# Shaping a minibinder for an Aequorivita peptidylprolyl isomerase

A leucine sits at the middle of this site on a peptidylprolyl isomerase from Aequorivita, offering a nonpolar foothold on a helix rich in lysine, glutamate and glutamine. Its partner here is a 68-residue minibinder. Every structure and outcome below reflects a computed prediction of the interface, and none comes from a laboratory measurement.

Target sequence, possibly a single domain of the protein: MKKIASILILLLSISAFSQDPVFQKSNPKAEERAIEITNSYDLQLSLTEKQELLFQQKVAEFLIRRYKIESEFSGKEKLDLLYNLQREETAEMNDILTRPQMDVYKQVKPTIQPLETVEKE

Starting binder: MREYLKYLMSLATPDEREYFNRLFRQYRRRKGLDGDVADPVAAMDDEDDLEFFAHYARAHILRRLARQ

Predicted structure:
Amino acid sequence: MKKIASILILLLSISAFSQDPVFQKSNPKAEERAIEITNSYDLQLSLTEKQELLFQQKVAEFLIRRYKIESEFSGKEKLDLLYNLQREETAEMNDILTRPQMDVYKQVKPTIQPLETVEKE
Amino acid sequence: MREYLKYLMSLATPDEREYFNRLFRQYRRRKGLDGDVADPVAAMDDEDDLEFFAHYARAHILRRLARQ
């Protein structure tokens, strides 16, 4: 009985480690979307585990900023701000990706992360 | 490369150090290691990992300084 309870306590302790701010769900939409976006890029880039971790976090950070722009602005002003944000994100990916990966990243980015979201259904 | 990464951590702001340590703990967990370590830089043994994260930390810190 005690040994089984100790194992259960240990398993619950693993769940407690999910208190990392990335998992605090201050913006769960951005976190979930960043995983999807990163997986889409990984098909083209073959990210290492280290690169994937950093890439996903960077995508989530910029998604939060994108959602704020989309909530506060519209029309041309929104697109100008999103364009500048996209350029900033691309520049920061240079710290994570190799040169060949950066070339592919820039090539596929308009398809994976378009400036305007196309409504599906 | 561990001593160089430690040196870079000493140049980081408190917020940057917290971010880097959180990043390193997350990476340990993805590798199947115990992420709840007091000093993830001291616990990082793979030289390729140390080199990668040192160059990333350096780039992050330099980008901050260049933007100010």
């Amino acid at each position: 009985m005690k040994k089984i309870a100790s194992i259960l306590i240990l398993l619950l302790s693993i769940s407690a480690f999910s208190q990392d701010p990335v998992f605090q769900k201050s913006n769960p939409k951005a976190e979930e979307r960043a995983i999807e976006i990163t997986n889409s890029y990984d098909l083209q880039l073959s990210l290492t585990e280290k690169q994937e971790l950093l890439f996903q976090q960077k995508v989530a950070e910029f998604l939060i900023r994108r959602y704020k722009i989309e909530s506060e602005f519209s029309g041309k002003e929104k697109l100008d701000l999103l364009y500048n944000l996209q350029r900033e994100e691309t520049a920061e990916m240079n710290d994570i990706l190799t040169r060949p990966q950066m070339d592919v990243y820039k090539q596929v980015k308009p398809t994976i992360q378009p400036l305007e979201t196309v409504e599906k259904e | 490369m561990r001593e160089y990464l430690k040196y870079l951590m000493s140049l980081a702001t408190p917020d940057e150090r917290e971010y880097f340590n959180r990043l390193f703990r997350q990476y340990r967990r993805r590798k199947g290691l115990d992420g709840d370590v007091a000093d993830p830089v001291a616990a990082m043994d793979d030289e390729d990992d140390l080199e990668f994260f040192a160059h990333y930390a350096r780039a992050h810190i330099l980008r901050r300084l260049a933007r100010q």

That leucine is target L54, and binder L23, F52 and Y56 gather around it. The binder's helix 2 also lies along target E49, K50, L53 and Q57, while helix 3 stretches from target K50 to E92, D95 and I96. Each round makes its substitutions in the reference, the best design so far, and is judged against it.

## Helices 2 and 3, on and off the contact face

Is R22V likely to strengthen binding? Yes, the prediction favors it, and the variant becomes the reference. Binder R22, on helix 2, has no stable partner, whereas the compact valine rests against target P21. The binder also shifts, so that its Y19 packs against and hydrogen-bonds to target E61 and its L23 reaches target Q57. The benefit may lie as much in this repositioning as in the valine's own contact.

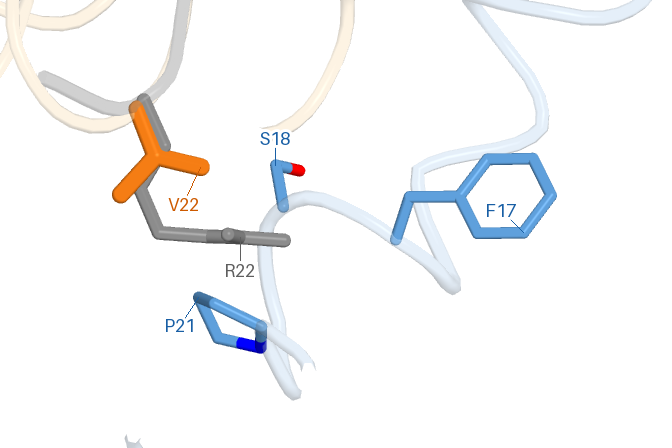
R22V is shown with the old binder laid onto the new pose, the old side chain gray, the new one orange, and target F17, S18 and P21 blue. Throughout, dashed lines are the polar contacts of just the one model drawn; some don't hold up in repeat predictions, and the text doesn't count them.

Would the Y27L variant be preferred for engaging the target? No, the reference is predicted to bind better. Binder Y27, on helix 2, spans target E49, K50 and L53. Leucine keeps K50 and L53 but gives up E49, and binder V22 leaves target P21. The broad ring probably covers these long side chains better than leucine can.

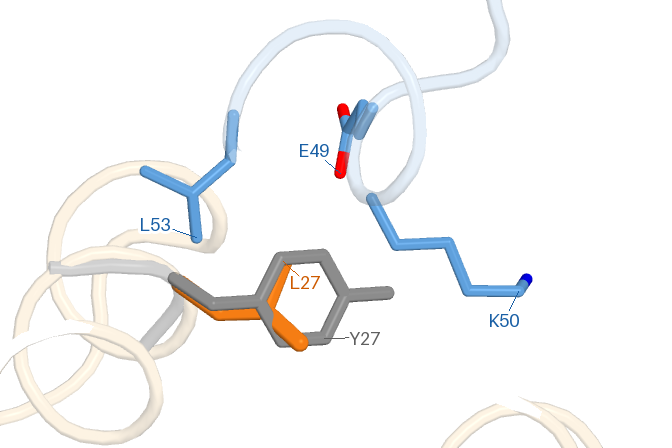
Y27L appears beside target E49, K50 and L53.

How does Y56N alter the way the binder recognises the target? Predicted recognition worsens sharply. Binder Y56, on helix 3, lies against target L54, D95 and I96 and hydrogen-bonds to K58. With asparagine, the binder cannot be placed reliably. A short amide presumably supplies neither the ring's nonpolar surface nor the hydroxyl's reach.

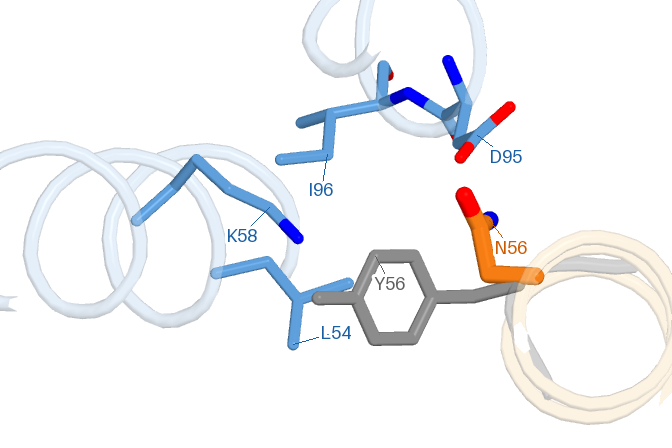
Y56N is laid onto the earlier pose, with target L54, K58, D95 and I96.

Is F24I likely to tighten binding? No, it is predicted to weaken it. Neither side chain at this helix 2 position holds a lasting contact with the target, yet the pose moves, parting binder V22 from target P21 and binder F53 from target L54. The phenylalanine may support the binder's own fold.

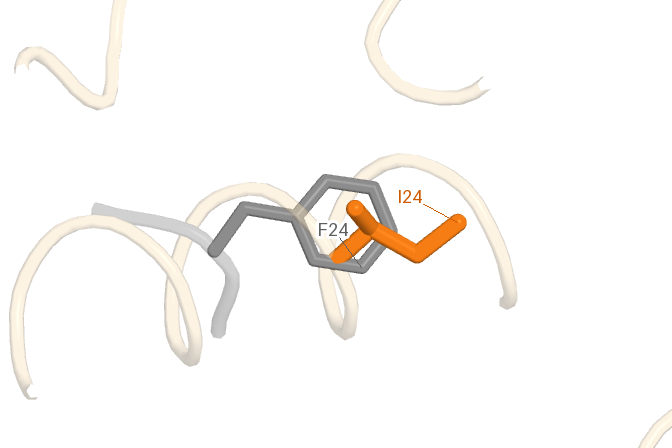
F24I is shown with no target residue close enough to draw.

Would the A57V variant be preferred over the reference? Yes, it is expected to bind better, and it is carried forward. Neither alanine nor valine at this helix 3 position engages the target steadily. As the pose shifts, binder V22 loses target P21 and binder R67 loses a salt bridge to target E88, so the contacts do not explain the gain.

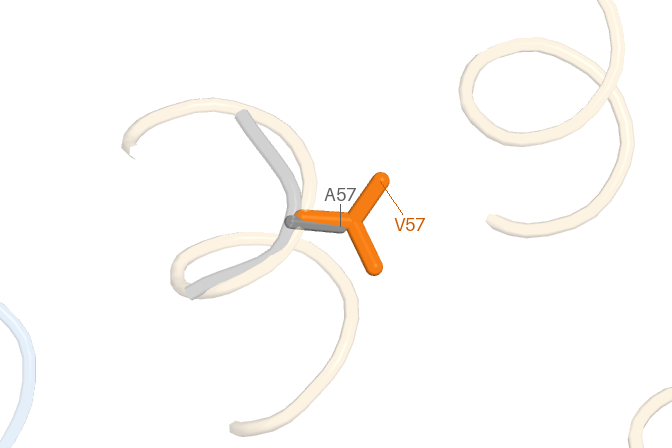
A57V is shown without any nearby target residue.

What does N21L do to recognition? It worsens in the prediction. Binder position 21, on helix 2, has no regular partner before or after. Elsewhere, binder Q26 gains packing against target L53 and binder R67 forms a salt bridge with target E92. These apparently helpful additions leave the decline unexplained.

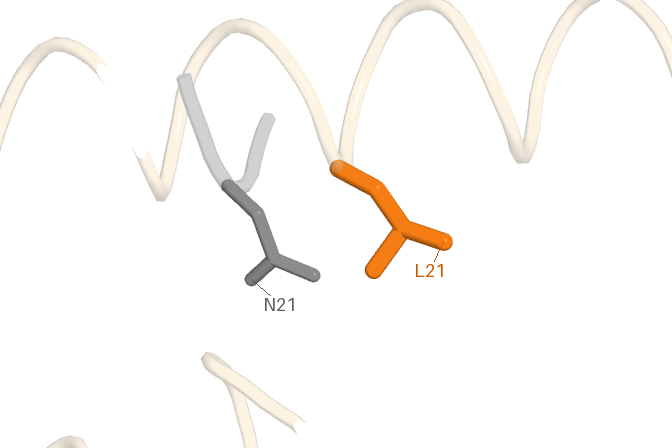
N21L appears with no target residue in drawing range.

## The rims near target E49 and D95

Are Q26L and K31N together likely to strengthen binding? No, they are predicted to weaken it greatly. On helix 2, binder Q26 only grazes target L53, and binder K31 only grazes target E49. The leucine now packs against L53 and the asparagine hydrogen-bonds to E49. However, the pose shifts, binder Y19 leaves target Q57, and binder R30 loses its salt bridge to target E52. The local gains may cost the wider fit, though neither substitution can be blamed alone.

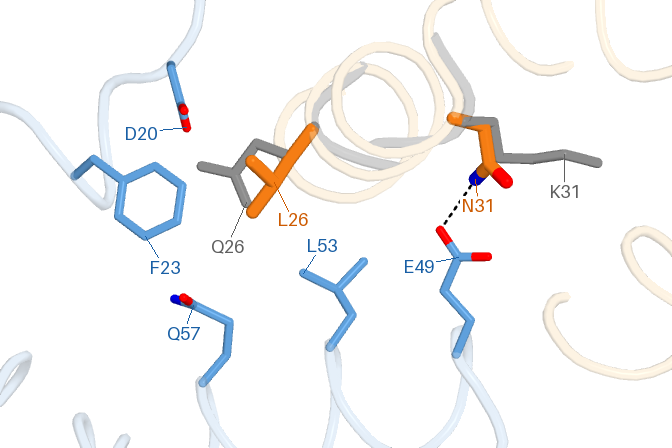
Q26L and K31N are shown near target E49, L53 and Q57, with the old binder laid onto the new pose.

Would A59Y be the better choice for engaging the target? No, the reference has far better predicted binding. Binder A59, on helix 3, sets its methyl group against target D95, and with tyrosine no dependable arrangement of the complex emerges. There is probably too little room for a ring here.

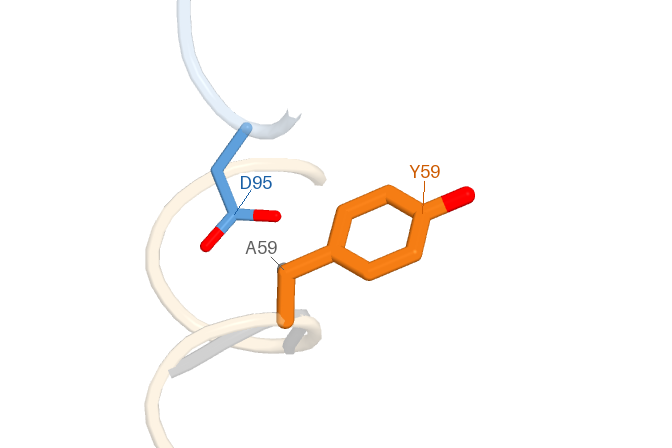
A59Y is overlaid on the earlier pose beside target D95.

## The aromatic residues and the contact with target K50

How do F53V and Y56A change recognition? It becomes much worse in the model, with no clear placement for the binder. In the reference, binder F53 covers target K50 and L54, while binder Y56 joins target L54 to K58, D95 and I96. Shrinking both probably strips much of the cover from the central leucine, although their separate costs are unknown.

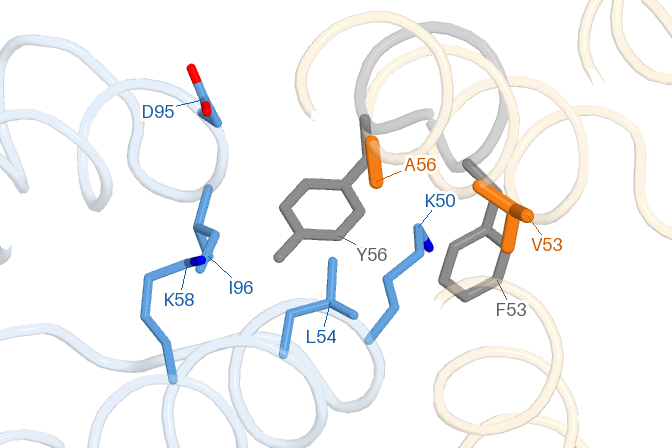
F53V and Y56A are laid onto the earlier pose, with target K50, L54, K58, D95 and I96.

Is pairing Y27Q with Y56R likely to improve binding? No, a large loss is predicted, and the binder's position becomes uncertain. The pair trades the ring over target E49, K50 and L53 for an amide, and the ring over target L54 and I96 for a positive charge. Arginine could in principle pair with target D95, but it would also lie near target K58. Lost aromatic packing is a plausible cause, with neither substitution isolated.

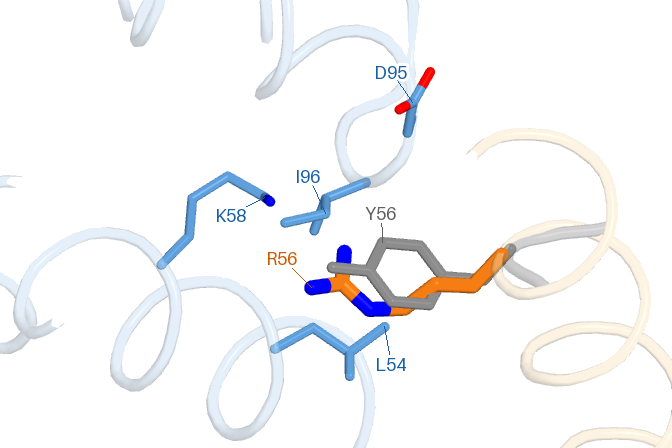
Y56R is placed on the earlier pose among target L54, K58, D95 and I96.

Would the D49Q variant be favored over the reference? No, the reference is expected to bind far better. Binder D49, on helix 3, forms a salt bridge with target K50, and the glutamine variant has no trustworthy bound pose. Glutamine can hydrogen-bond but is longer and neutral, which suggests that a well-placed negative charge matters beside this lysine.

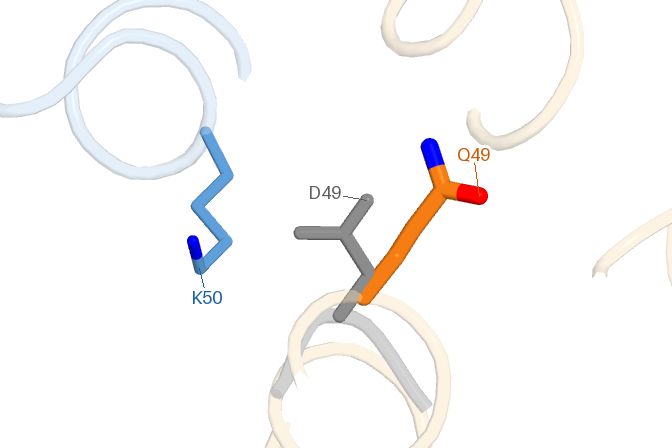
D49Q is laid onto the earlier pose next to target K50.

How does Y19L affect recognition of the target? Modelled recognition falls steeply. Binder Y19, on helix 2, leans on target Q57 and E61 and hydrogen-bonds to the latter. With leucine, the prediction settles on no convincing complex. Tyrosine seems suited to this polar stretch because it offers both a flat surface and a hydroxyl for the carboxylate, and leucine has neither.

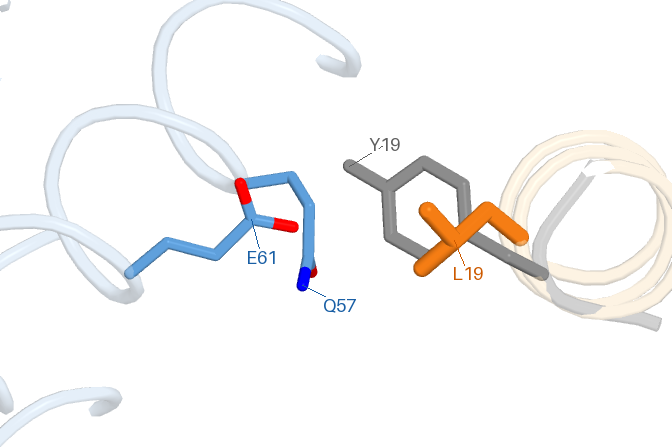
Y19L is overlaid on the earlier pose with target Q57 and E61.

Are F52W and Y56V likely to make binding stronger? No, predicted binding is much weaker, and the binder has no reliable placement. Binder F52, on helix 3, fits against target K50, Q51 and L54. Tryptophan may crowd that spot, while valine at binder position 56 probably cannot span target L54, D95 and I96 and has no hydroxyl for K58. Either substitution could account for the loss.

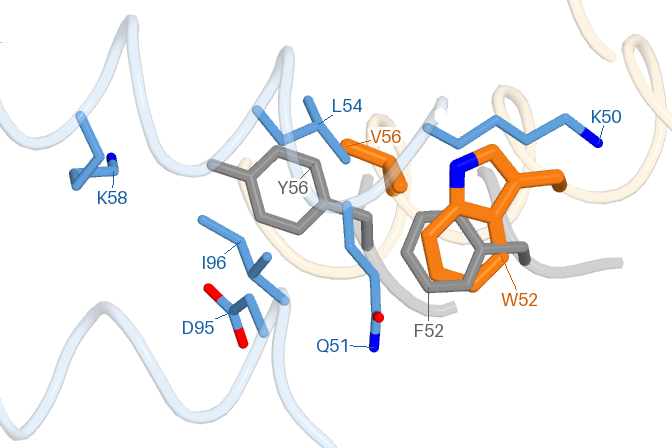
F52W and Y56V appear with target K50, Q51, L54, K58, D95 and I96.

## Along helix 2 and across helix 3

Would a variant with N21L and V22R be preferred? Yes, it is predicted to bind better and becomes the reference. Binder V22 only brushes target F23, and neither the restored arginine nor the new leucine has a steady partner. The contacts change earlier in helix 2: binder D15 meets target V22 and binder Y19 meets target P21, though binder E16 approaches the like charge of target D20. Meanwhile, binder Y19 loses target Q57 and binder F53 loses target K50.

Since N21L alone fares worse on the same reference, arginine outdoes valine in this setting, the reverse of the first round. The preference at binder position 22 apparently depends on the surrounding sequence.

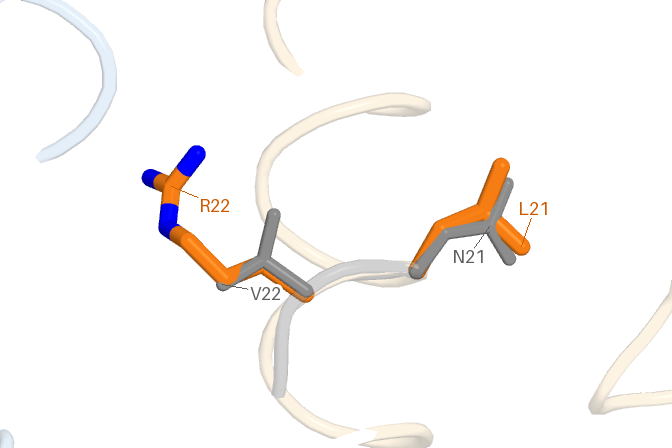
N21L and V22R are shown with the old binder laid onto the new pose and no target residue near enough to draw.

What do F52L and H55M do to recognition? It deteriorates greatly in the prediction, leaving the bound arrangement unresolved. Binder F52 now touches target I96 as well as K50, Q51 and L54, and binder H55 rests on target D95. Leucine and methionine are both nonpolar but may not reproduce the fit of these flat rings. Their effects cannot be separated here.

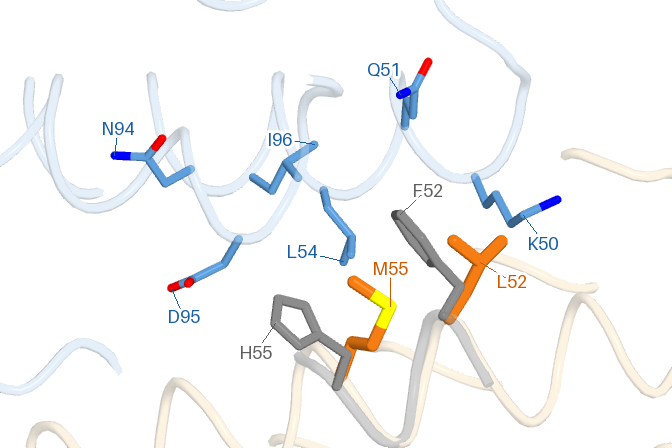
F52L and H55M are laid onto the earlier pose, with target K50, Q51, L54, N94, D95 and I96.

Is Y56M combined with H60Y likely to strengthen binding? No, it is expected to weaken it severely. Binder H60, on helix 3, skims target D20, P21 and V22, whereas tyrosine packs against target F23 and hydrogen-bonds to its backbone. That comes in a different pose, where binder M56 merely grazes target Q57 and the former ring's contacts with target L54, K58, D95 and I96 are gone. A new hold at the edge seems a poor exchange for the central one.

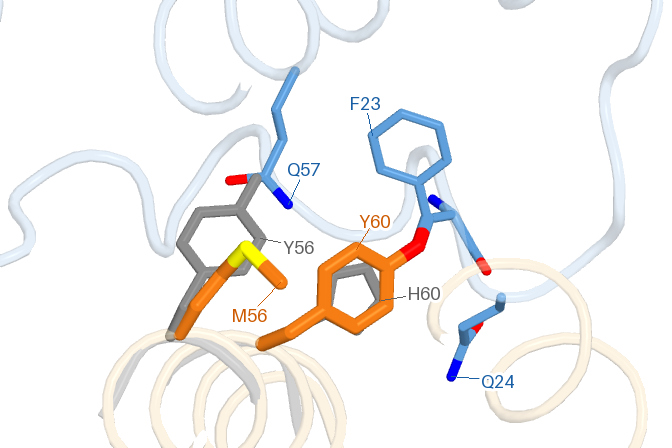
Y56M and H60Y appear near target F23, Q24 and Q57, with the old binder laid onto the new pose.

Would F24I be preferred when made in the current reference? No, the reference binds far better in the model. Binder position 24 has no persistent target contact with either side chain. Still, binder D15 separates from target V22 and binder Y19 from target P21, while binder E16 moves away from target D20. As in the earlier F24I round, the effect looks indirect, perhaps through the way the ring supports helix 2.

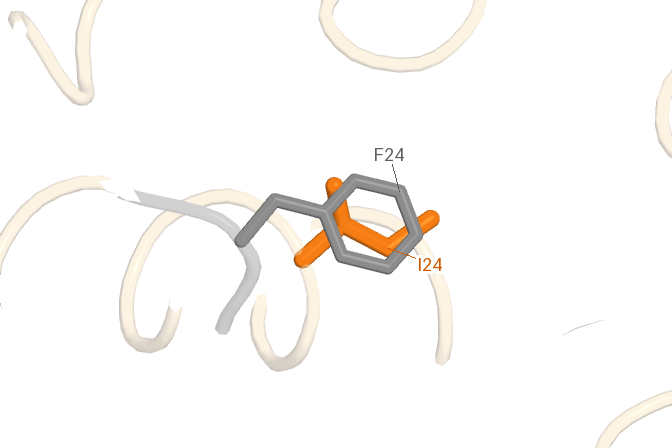
F24I is shown with no target residue close enough to include.

How does L23E alter recognition? Predicted recognition is far poorer, and no credible pose is found. Binder L23, on helix 2, nestles against target L54 and Q57. Glutamate would bring a charge against the central leucine, probably shedding water without a compensating partner.

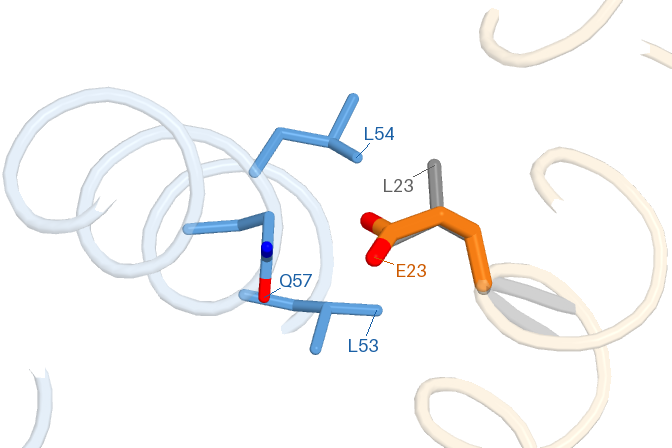
L23E is laid onto the earlier pose beside target L53, L54 and Q57.

## The interface as a whole

The best design overall comes from the N21L and V22R round. Because binder position 22 returns to arginine, it differs from the start only by N21L and A57V. Its interface is modelled with confidence, and it is predicted to bind far better than the starting binder.

Final binder: MREYLKYLMSLATPDEREYFLRLFRQYRRRKGLDGDVADPVAAMDDEDDLEFFAHYVRAHILRRLARQ

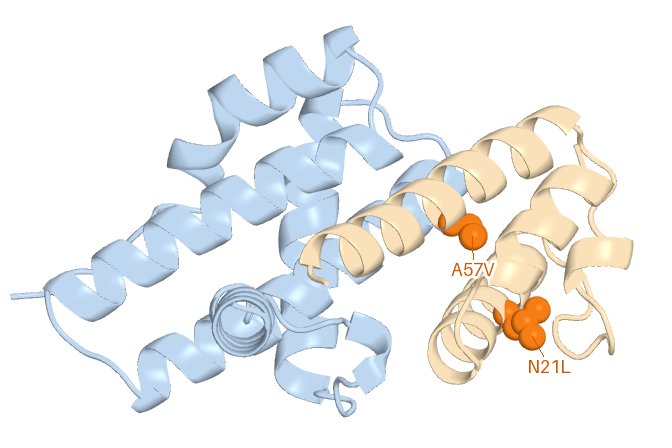
The whole final complex shows the target in pale blue and the binder in pale orange, with side chains that differ from the start as orange spheres.

What does this target want from a binder? The predictions favor nonpolar cover for target L54, supplied by binder L23, F52, F53 and Y56. Tyrosine at position 56 also reaches target K58, D95 and I96, and every variant replacing it fares far worse. The evidence for the phenylalanines is less direct, since they change only in paired substitutions.

Around that center, the predictions favor binder Y19 for its hydrogen bond to target E61, the broad ring of binder Y27 over target E49, K50 and L53, an acidic binder residue 49 beside target K50, and a small binder residue 59 against target D95. In the final model, binder R30 adds a salt bridge to target E52, and binder R63 pairs with target E92 and D95.

They disfavor a negative charge at binder position 23, bulk at 59, and new rim contacts that displace established ones. Away from the contact face, they favor keeping binder F24, with valine at 57 and leucine at 21 in the company of R22. Such positions appear to act indirectly, so they are best judged in combination and by the fit of the whole interface.